# A minibinder for a Lutibacter sorting-domain protein

A site that mixes hydrophobic side chains with arginines and lysines poses a double problem: a binder has to cover nonpolar surface while accommodating the positive charges beside it. The target here, a secretion system C-terminal sorting domain-containing protein from Lutibacter, presents such a site across several strands and loops. All structures and binding outcomes described here come from a model, and none is a measurement.

Target sequence, possibly one domain of the protein: MTTFCYTQTIFINEIHYDNTGADVDEGFEISGPAGTDLNGYTVELYNGNGGGSYDTVNLSGIIPNQQNNLGTLWFSVTILQNGSPDGLALIDSDGTTVIQFLSYEGVITATDGPANGMSSTDIGVSEGSSTAIGESLQLIGEGSQYSDFTWTGPIAATNGLVNTGQTLPVTRNQIIGFAMYPNPVSDGKFVISSNSGENKQIEIYSMIGKRVYTKTVKANEIIDIVNLNSGIYLLRVQENNKIATRKLIVN

Starting binder, 66 residues: MEEVDISEVKLNPETVEVVADYKDEDGVTIAYTVEDDGSTYLAVVHIYNDDETDDLEANPDVYKLN

Structure prediction before any mutation:
């Protein structure tokens, strides 16, 4: 018998609590399935000195569909404490179940509130007085559940959007039957196929983001890139409203 | 946790993985990871579709993860 009992449907996805100068735009981001109503969920804020709760943030709103029926919502807070350690707990709409208890700059054992008696998980990354305004700590990686991702940062914030380094299995699954061959390309030519006979818009970028090729091709048309230097490229293919993005290796 | 320049990272083809792609009205963002000398790096590429300044964002934000 299988259930969803070992996966979290919503999770804390992005945190910002400290930056150069006065702290601005502090908050956290919740990720989860599109259409999830966050009313009734809370985030409890914990002080590492003594382990006590210092604020309760009532969540609200419906998670939008940003990628493959997954999305994010950002929650601004007036003060998200930046002690060493401090933390936050995501509390289920029942008011008692702790979905996550996270901390930064050390571990907290909570002494009150919903997480009372629990020890936090240190996210392993931190912000400080050298963190630039507009940065945050973010989950990155490919997957659909919290355990698939790794905390990183500080990096440019994505408040309210899927994190830049995070893939919510969006590109591979959008064009049904997507294939490209050969890859590596050794003869300056390759083909893109899918289950659809639709035209495909091809964009090829260098690894630093310079667009080096663009063309709309018919199904199974030979794509000629003999003028591209050997190297690695980013290939982005659009078929109507569907996208596939892959590495392209040119020998 | 350190921000580095892309020139400090060898882009080993076998270890490159695209981990994000999204598009909004301002452009496309693509992110990939790569392994170099036992370390993992995240590169975040912002590709703006501004019709006046296509090449302004040619240098990705790169982070050493471990």
């Amino acid at each position: 018998m299988t259930t969803f009992c070992y996966t979290q449907t919503i999770f804390i996805n992005e945190i910002h609590y400290d930056n150069t100068g006065a702290d601005v735009d502090e908050g956290f981001e919740i990720s989860g399935p599109a259409g999830t109503d966050l009313n009734g969920y809370t985030v409890e804020l914990y002080n590492g000195n003594g382990g006590g709760s210092y604020d309760t943030v009532n969540l609200s709103g419906i998670i939008p569909n940003q990628q493959n029926n997954l999305g994010t919502l950002w929650f601004s807070v007036t003060i998200l404490q930046n002690g060493s350690p401090d933390g936050l707990a995501l509390i289920d709409s029942d008011g008692t179940t702790v979905i996550q208890f996270l901390s930064y700059e050390g571990v907290i054992t909570a002494t009150d509130g919903p997480a009372n008696g629990m020890s936090s998980t240190d996210i392993g990354v931190s912000e400080g007085s050298s963190t630039a305004i507009g940065e945050s700590l973010q989950l990155i990686g490919e997957g659909s559940q919290y355990s698939d991702f790794t905390w990183t940062g500080p990096i440019a914030a994505t408040n309210g959007l899927v994190n830049t380094g995070q893939t919510l299995p969006v590109t591979r699954n959008q064009i049904i039957g997507f294939a490209m061959y050969p890859n590596p390309v050794s003869d300056g030519k390759f083909v893109i196929s899918s289950n659809s006979g639709e035209n495909k818009q091809i964009e090829i970028y260098s690894m630093i983001g310079k667009r080096v090729y663009t063309k709309t091709v018919k199904a199974n048309e030979i794509i000629d890139i003999v003028n591209l230097n050997s190297g690695i490229y980013l290939l982005r293919v659009q078929e109507n409203n569907k996208i596939a993005t892959r590495k392209l290796i040119v020998n | 946790m350190e921000e580095v320049d892309i020139s400090e990272v060898k882009l080993n083809p076998e270890t490159v993985e695209v981990v994000a792609d999204y598009k909004d009205e301002d452009g496309v963002t693509i992110a990939y990871t790569v392994e170099d000398d036992g370390s993992t790096y995240l590169a975040v590429v912002h590709i703006y579709n501004d019709d006046e300044t296509d090449d302004l964002e040619a240098n990705p934000d790169v982070y050493k993860l471990n």

The binder meets the target with four strands and an N-terminal loop. Its first strand runs past the target's Arg236 and Thr245, its second lies over Leu234, and its third and fourth reach the target loop around Ile208. Each variant carries one or more binder substitutions and is compared with the reference, the best design up to that point.

## The target's Ile208 loop and Arg236

A58H, in the fourth strand, is predicted to bind better. The binder's Ala58 only grazes the target's Ile208, and His58 has no stable contact in this model, so direct contacts do not explain the gain. The binder does settle into a different pose. A58H is carried forward.

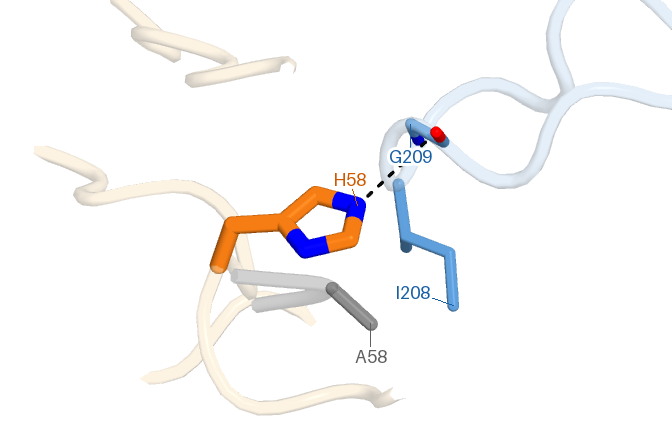
A58H near the target's Ile208 and Gly209, with the old binder laid onto the new pose, the old side chain gray, the new one orange and target residues blue. Throughout, dashed lines are the polar contacts of just the one model drawn; the text goes by what most predictions agree on, which may be fewer bonds.

With K23E, L56E and P60V together, the modelled interface improves. The binder's Lys23 holds a positive charge near the target's Arg236, whereas Glu23 forms a salt bridge with it. At binder position 56, leucine's packing against the target's Ile208 gives way to a glutamate that brushes Arg211, and Val60 takes over proline's contact with Ile208. The pose shifts, and the binder's Ile30 leaves the target's Tyr205. Both glutamates suit a basic surface, but no substitution can be credited separately. All three enter the reference.

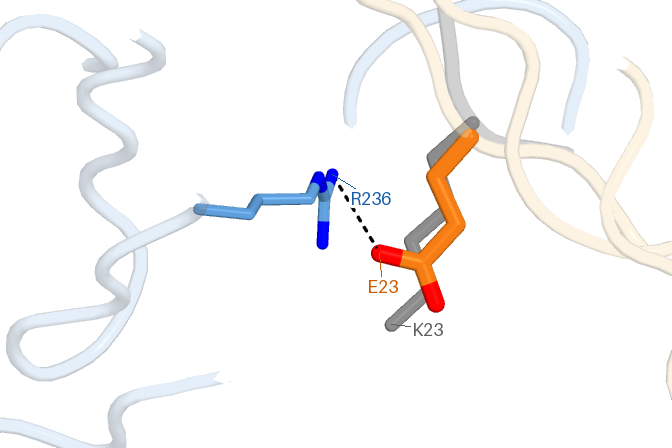
K23E beside the target's Arg236, with the old binder laid onto the new pose.

The combination Y22T, V28I, A31S and Y48W is computed to be favorable. The binder's Thr22 rests against the target's Asn68, where tyrosine had no lasting contact, and Ile28 keeps valine's packing on the target's Arg236 with a slightly larger side chain. Binder positions 31 and 48 stay clear of the target before and after. Elsewhere, the binder's Glu56 now lies against the target's Arg211. The source of the gain is unresolved, and all four substitutions are kept.

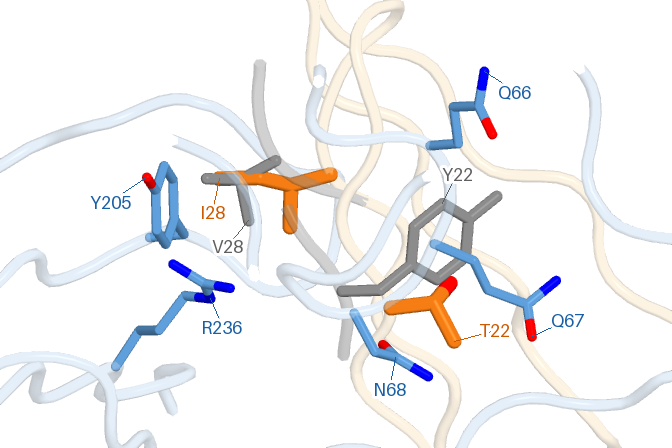
Y22T and V28I with the target's Gln66, Gln67, Asn68, Tyr205 and Arg236.

## The binder's strands over Leu234 and Thr245

I30F, I47F and N59E make the binder far less likely to bind, by the model. Its Phe30 keeps isoleucine's contacts with the target's Leu234 and Thr245 and extends to Tyr205 and Arg236. Phe47 stays on the target's Tyr205 but trades Gly209 for Arg211, while Glu59 loses asparagine's faint touch on Ile208. Meanwhile, the binder's Val18, Asp21 and Glu56 lose their packing on the target's Arg246, Arg236 and Arg211, respectively. The rings may be crowding out existing interactions. The reference stands.

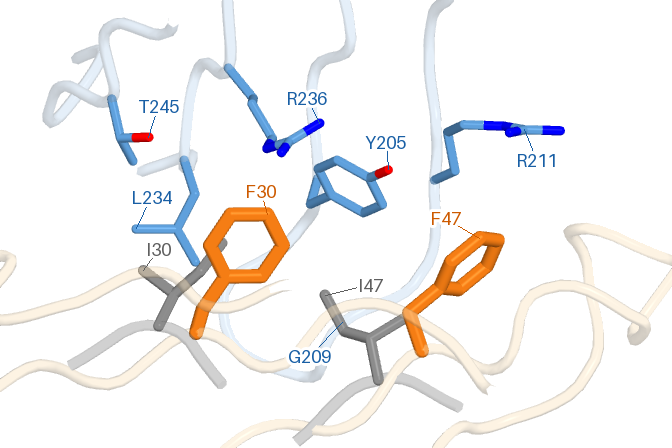
I30F and I47F among the target's Tyr205, Gly209, Arg211, Leu234, Arg236 and Thr245.

D21Q alone is predicted to bind much worse. In the first strand, the binder's Asp21 makes a salt bridge to the target's Arg236 and a hydrogen bond to Thr245. Glutamine still lies against both residues but forms neither bond. Farther away, the binder's Glu56 loses its packing and salt bridge with the target's Arg211, and His58 loses the contact it makes with Ile208 in the current reference. A short, charged carboxylate therefore seems to help position the whole binder, and Asp21 stays.

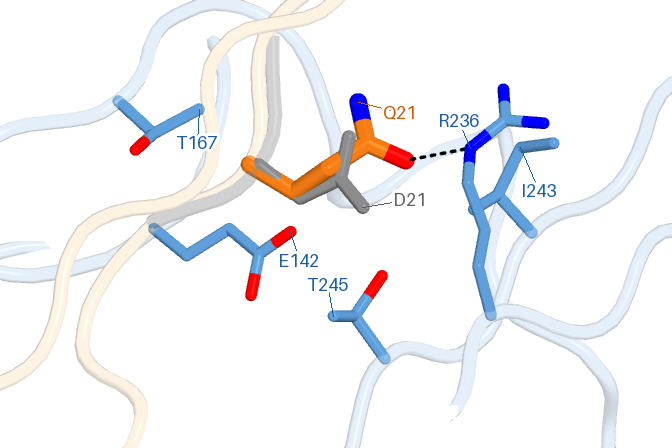
D21Q near the target's Arg236, Ile243 and Thr245, with the old binder laid onto the new pose.

When E23N, V45W, H58Y and V60I are combined, the modelled interface deteriorates sharply, and the model cannot place the binder with confidence. In the reference, the binder's Glu23 pairs with the target's Arg236 and hydrogen-bonds to Asn68 through the backbone. Val45 skims the target's Met207, Ile208, Gly209 and Leu234, His58 lies along Ile208 to Lys210, and Val60 touches Ile208. Three larger side chains, especially tryptophan, could overfill the space beside this loop, but that is conjecture without a reliable pose. None is kept.

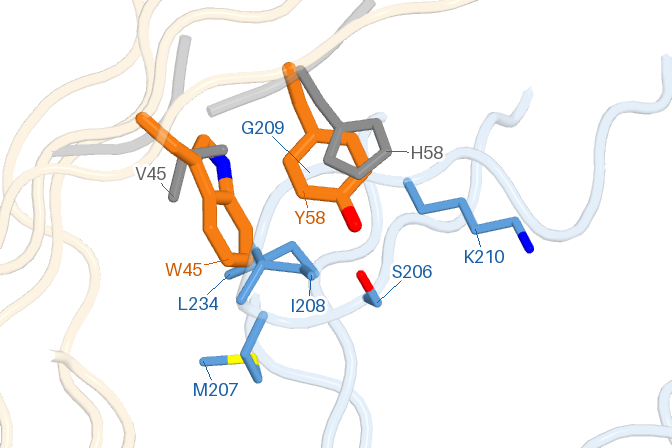
V45W and H58Y by the target's Ser206 to Lys210 and Leu234, with the variant laid onto the reference pose.

V16W, V18T and E23H are computed to be strongly unfavorable, again leaving no dependable pose. In the reference, the binder's Val16 sits against the target's Ile232 and Lys247, with a backbone hydrogen bond to the latter, and Val18 covers the target's Thr245 and Arg246. Tryptophan adds considerable bulk, threonine puts a hydroxyl into a packing contact, and histidine removes the charge facing the target's Arg236. These effects cannot be separated, and the variant is dropped.

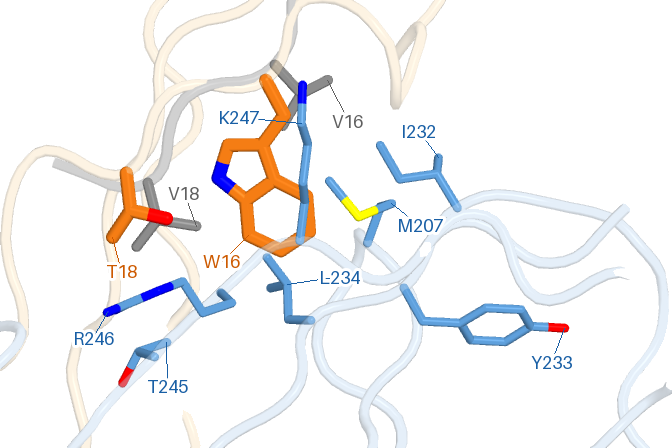
V16W and V18T near the target's Ile232, Thr245, Arg246 and Lys247, with the variant laid onto the reference pose.

## The first strand and its neighbors

E23K, which restores the starting residue, leaves predicted binding about the same. The binder's Lys23 has only a glancing contact with the target's Arg236, and both the salt bridge and the backbone hydrogen bonds to the target's Asn68 disappear. These interactions look valuable but are evidently dispensable in this background. That argues against crediting the earlier gain to K23E alone, or blaming position 23 alone for the two lost poses. The reference keeps Glu23.

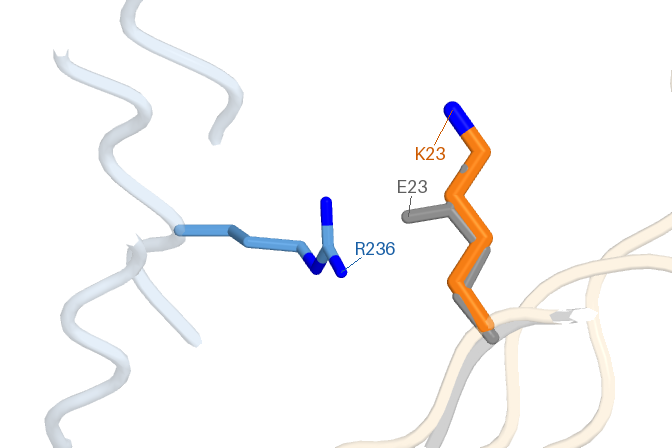
E23K beside the target's Arg236, with the old binder laid onto the new pose.

T22S is computed to be neutral. Removing a methyl group from the binder's Thr22 ends its packing against the target's Asn68, and serine finds no replacement. This contact appears to contribute little, though with no gain from the change, Thr22 remains.

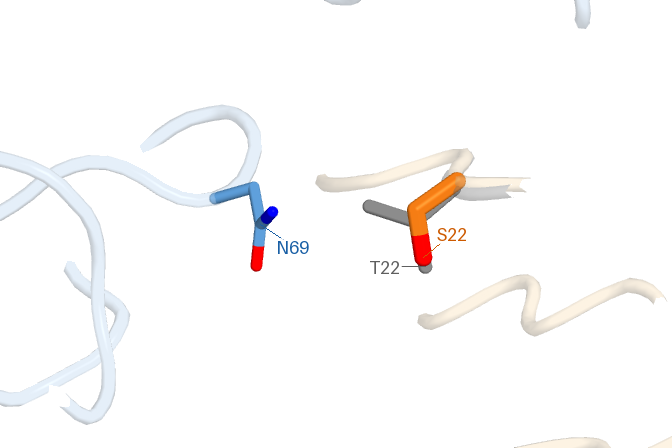
T22S near the target's Asn69, with the old binder laid onto the new pose.

A variant with E14Y, I30V, I47K and E56A is predicted to bind far worse. At binder position 14, a backbone hydrogen bond to the target's Lys247 is replaced by tyrosine packing on Ile249. Val30 still reaches the target's Leu234 and Thr245, while Lys47 keeps Tyr205 but loses Gly209. Ala56 gives up the packing and salt bridge with the target's Arg211, which pairs with the binder's Asp54 instead. Removing two acids and adding a lysine plausibly suits this basic site poorly. The reference is retained.

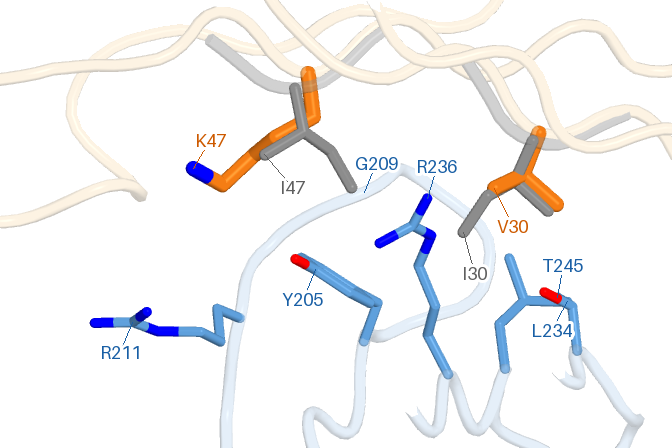
I30V and I47K with the target's Tyr205, Gly209, Arg211, Leu234, Arg236 and Thr245.

With D24S, the modelled interface neither improves nor deteriorates appreciably, although the pose moves. The binder's Asp24 makes only marginal contact with the target's Gln66, and serine has no steady partner. This acid seems to lie too far out to matter, and the substitution is not adopted.

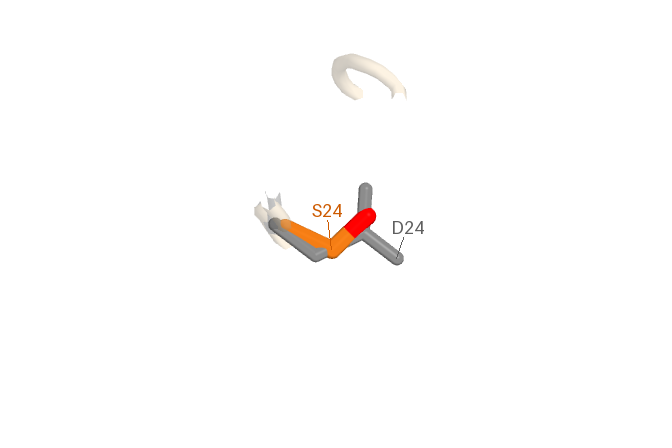
D24S, with the old binder laid onto the new pose and no target residue close enough to draw.

V16I is about as likely to bind as the reference, by the model. The binder's Ile16 preserves valine's packing on the target's Ile232 and Lys247, along with the backbone hydrogen bond, and also reaches Met207. There is apparently room for one more carbon, but the added contact brings no clear benefit. Val16 stays.

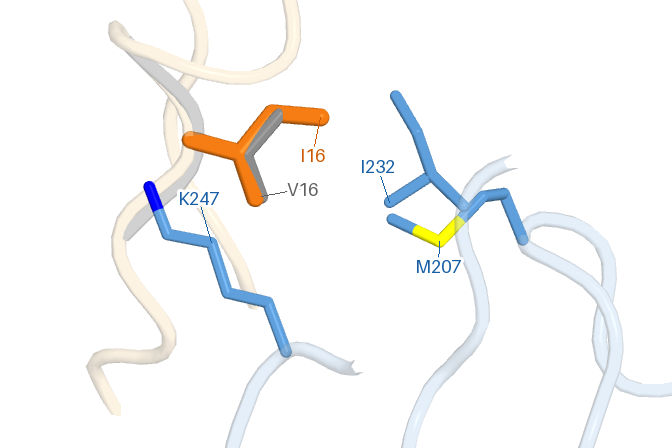
V16I among the target's Met207, Ile232 and Lys247, with the old binder laid onto the new pose.

## From Met207 across to Arg236

A20N, Y32I, E56S and V60R together are computed to be highly unfavorable. The binder's Tyr32 packs against the target's Met207 and Leu234 and hydrogen-bonds to the Met207 backbone. Isoleucine, lacking the ring and hydroxyl, retains only the Met207 packing. Arg60 leaves the target's Ile208 to contact Met207 and bond to its backbone, Ser56 loses the target's Arg211, and position 20 has no stable contact either way.

The pose shifts, and the binder's Ile6 and His58 also come off the target's Ile208. Uncovering this hydrophobic residue and losing a salt bridge may outweigh the new contacts. The variant is set aside.

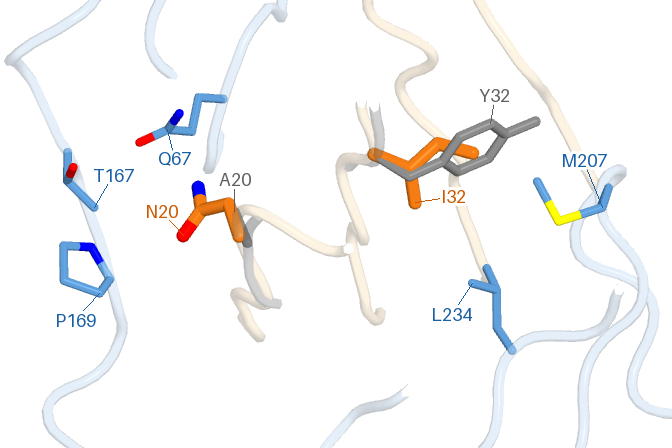
Y32I and A20N with the target's Gln67, Thr167, Pro169, Met207 and Leu234, with the old binder laid onto the new pose.

Predicted binding is essentially unchanged by D24Q. Like serine, glutamine loses the slight touch of the binder's Asp24 on the target's Gln66. The binder's Ile28 picks up the target's Tyr205, with no evident benefit. Position 24 thus appears indifferent to these changes in size and charge, and it stays aspartate.

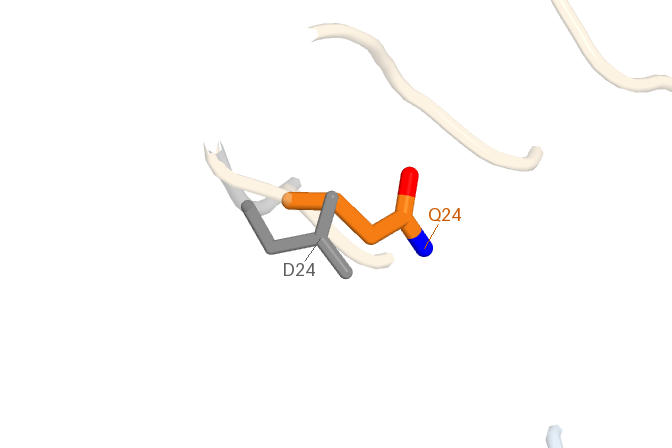
D24Q, with the old binder laid onto the new pose and no target residue near enough to show.

Under D21H, E23H and Y32F, the modelled interface deteriorates severely, and no reliable pose emerges. The histidines remove both binder carboxylates that pair with the target's Arg236, and phenylalanine lacks the hydroxyl with which the binder's Tyr32 bonds to the target's Met207 backbone. Given the single substitutions at positions 21 and 23, losing Asp21 is a likelier cause than losing Glu23. The effect of Y32F alone is unknown. None is carried forward.

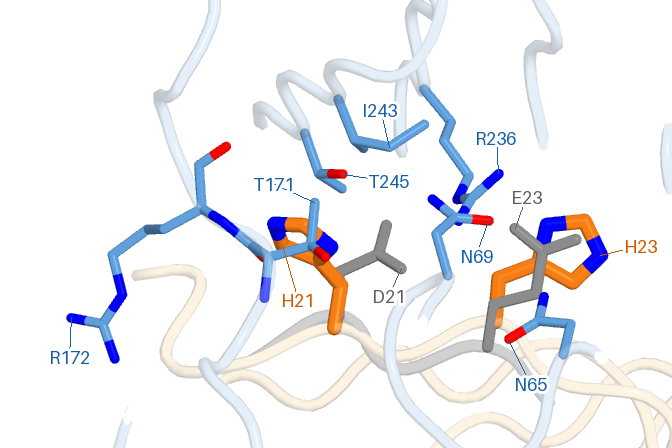
D21H and E23H near the target's Asn69, Arg236, Ile243 and Thr245, with the variant laid onto the reference pose.

V18I, I30F and E56D give a binder predicted to bind much worse. Its Ile18 adds the target's Leu234 and Lys247 to valine's contacts with Thr245 and Arg246, and Phe30 again spreads to Tyr205 and Arg236. Asp56 keeps the charge but loses the target's Arg211, perhaps because it is shorter. The pose shifts, and the binder's Pro13, Val16 and Asp21 lose packing on the target's Ile249, Ile232 and Arg236, respectively. Both Phe30 variants disturb Asp21, which suggests crowding, although neither isolates the ring. The reference holds.

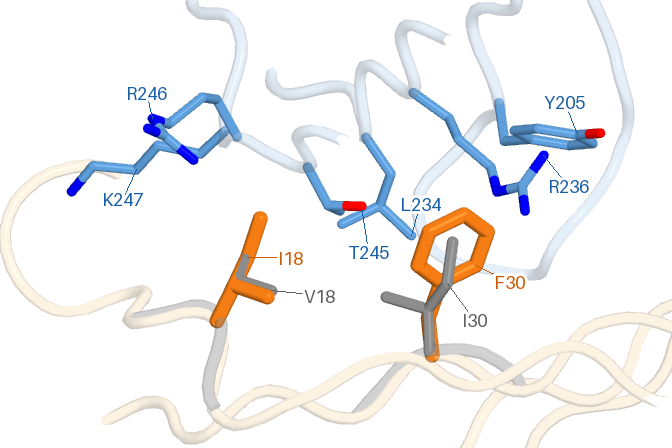
V18I and I30F among the target's Tyr205, Leu234, Arg236 and Thr245 to Lys247, with the old binder laid onto the new pose.

By the model, T22E is no more or less likely to bind. The pose shifts, and binder position 22 exchanges packing on the target's Asn68 for a light touch on the target's Tyr6. As with serine, leaving Asn68 costs little, and the extra acid gains no salt bridge. Thr22 is kept.

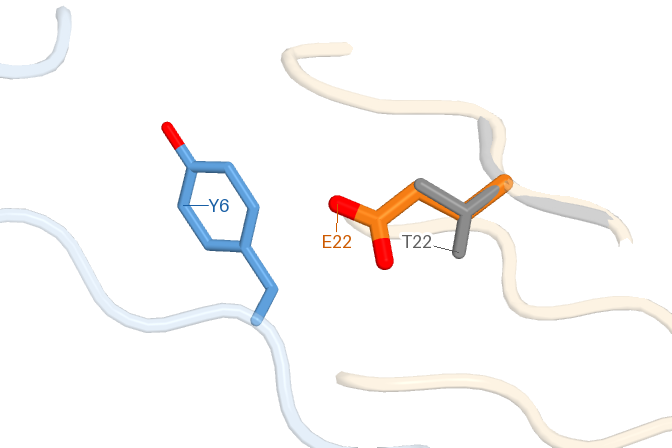
T22E near the target's Tyr6, with the old binder laid onto the new pose.

V16I, I28D and V45I are computed to be unfavorable. The binder's Ile16 again adds the target's Met207, and Ile45 turns valine's faint contacts into packing on the target's Met207, Ile208 and Gly209. Asp28 keeps isoleucine's contact with the target's Arg236 and adds a salt bridge, but the binder's Glu23 loses its own bridge and Asp21 its packing on that arginine. The binder's Ile30 also moves off the target's Leu234 toward Tyr205 and Arg236. Since V16I is neutral alone, the other two are the likelier causes, possibly because a third acid competes for one arginine. The reference is unchanged.

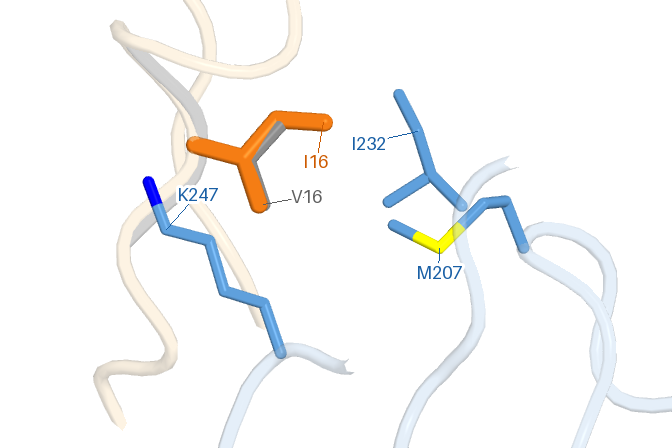
V16I with the target's Met207, Ile232 and Lys247, with the old binder laid onto the new pose.

## The complex and the preferences of the site

The best design overall carries Y22T, K23E, V28I, A31S, Y48W, L56E, A58H and P60V. It is predicted to bind far better than the starting binder, with a confidently modelled interface.

Final binder: MEEVDISEVKLNPETVEVVADTEDEDGITISYTVEDDGSTYLAVVHIWNDDETDDEEHNVDVYKLN

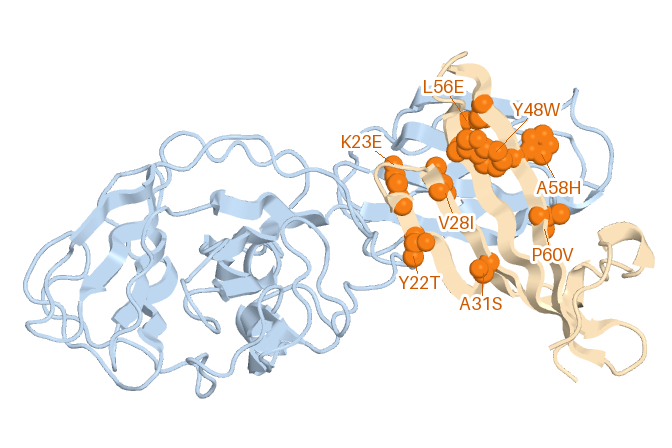
The final complex, with the target pale blue, the binder pale orange and the side chains that differ from the start as orange spheres.

The predictions most clearly favor an aspartate at binder position 21, bonding to the target's Arg236 and Thr245. They also favor histidine over alanine at 58, which in the final design lies along the target's Ile208 to Lys210. Glutamate at 56, facing the target's Arg211, and tyrosine at 32, bonding to the Met207 backbone, look worth keeping, although the evidence comes only from combined substitutions.

With the same caveat, the model prefers medium-sized aliphatic side chains for packing: the binder's Val16 and Val18 along the target's Ile232 and Thr245 to Lys247, Ile28 on Arg236, Ile30 on Leu234, Ile47 on Tyr205 and Val60 on Ile208. Isoleucine serves equally at binder position 16, and positions 22, 23 and 24 tolerate each single substitution tried.

The predictions discourage replacing the binder's Asp21 and, less directly, placing large aromatic rings at 16, 30, 45 or 47, positive charges at 47 or 60, or another acid at 28. Added contacts at this site are a poor guide when they displace those already holding the binder in position.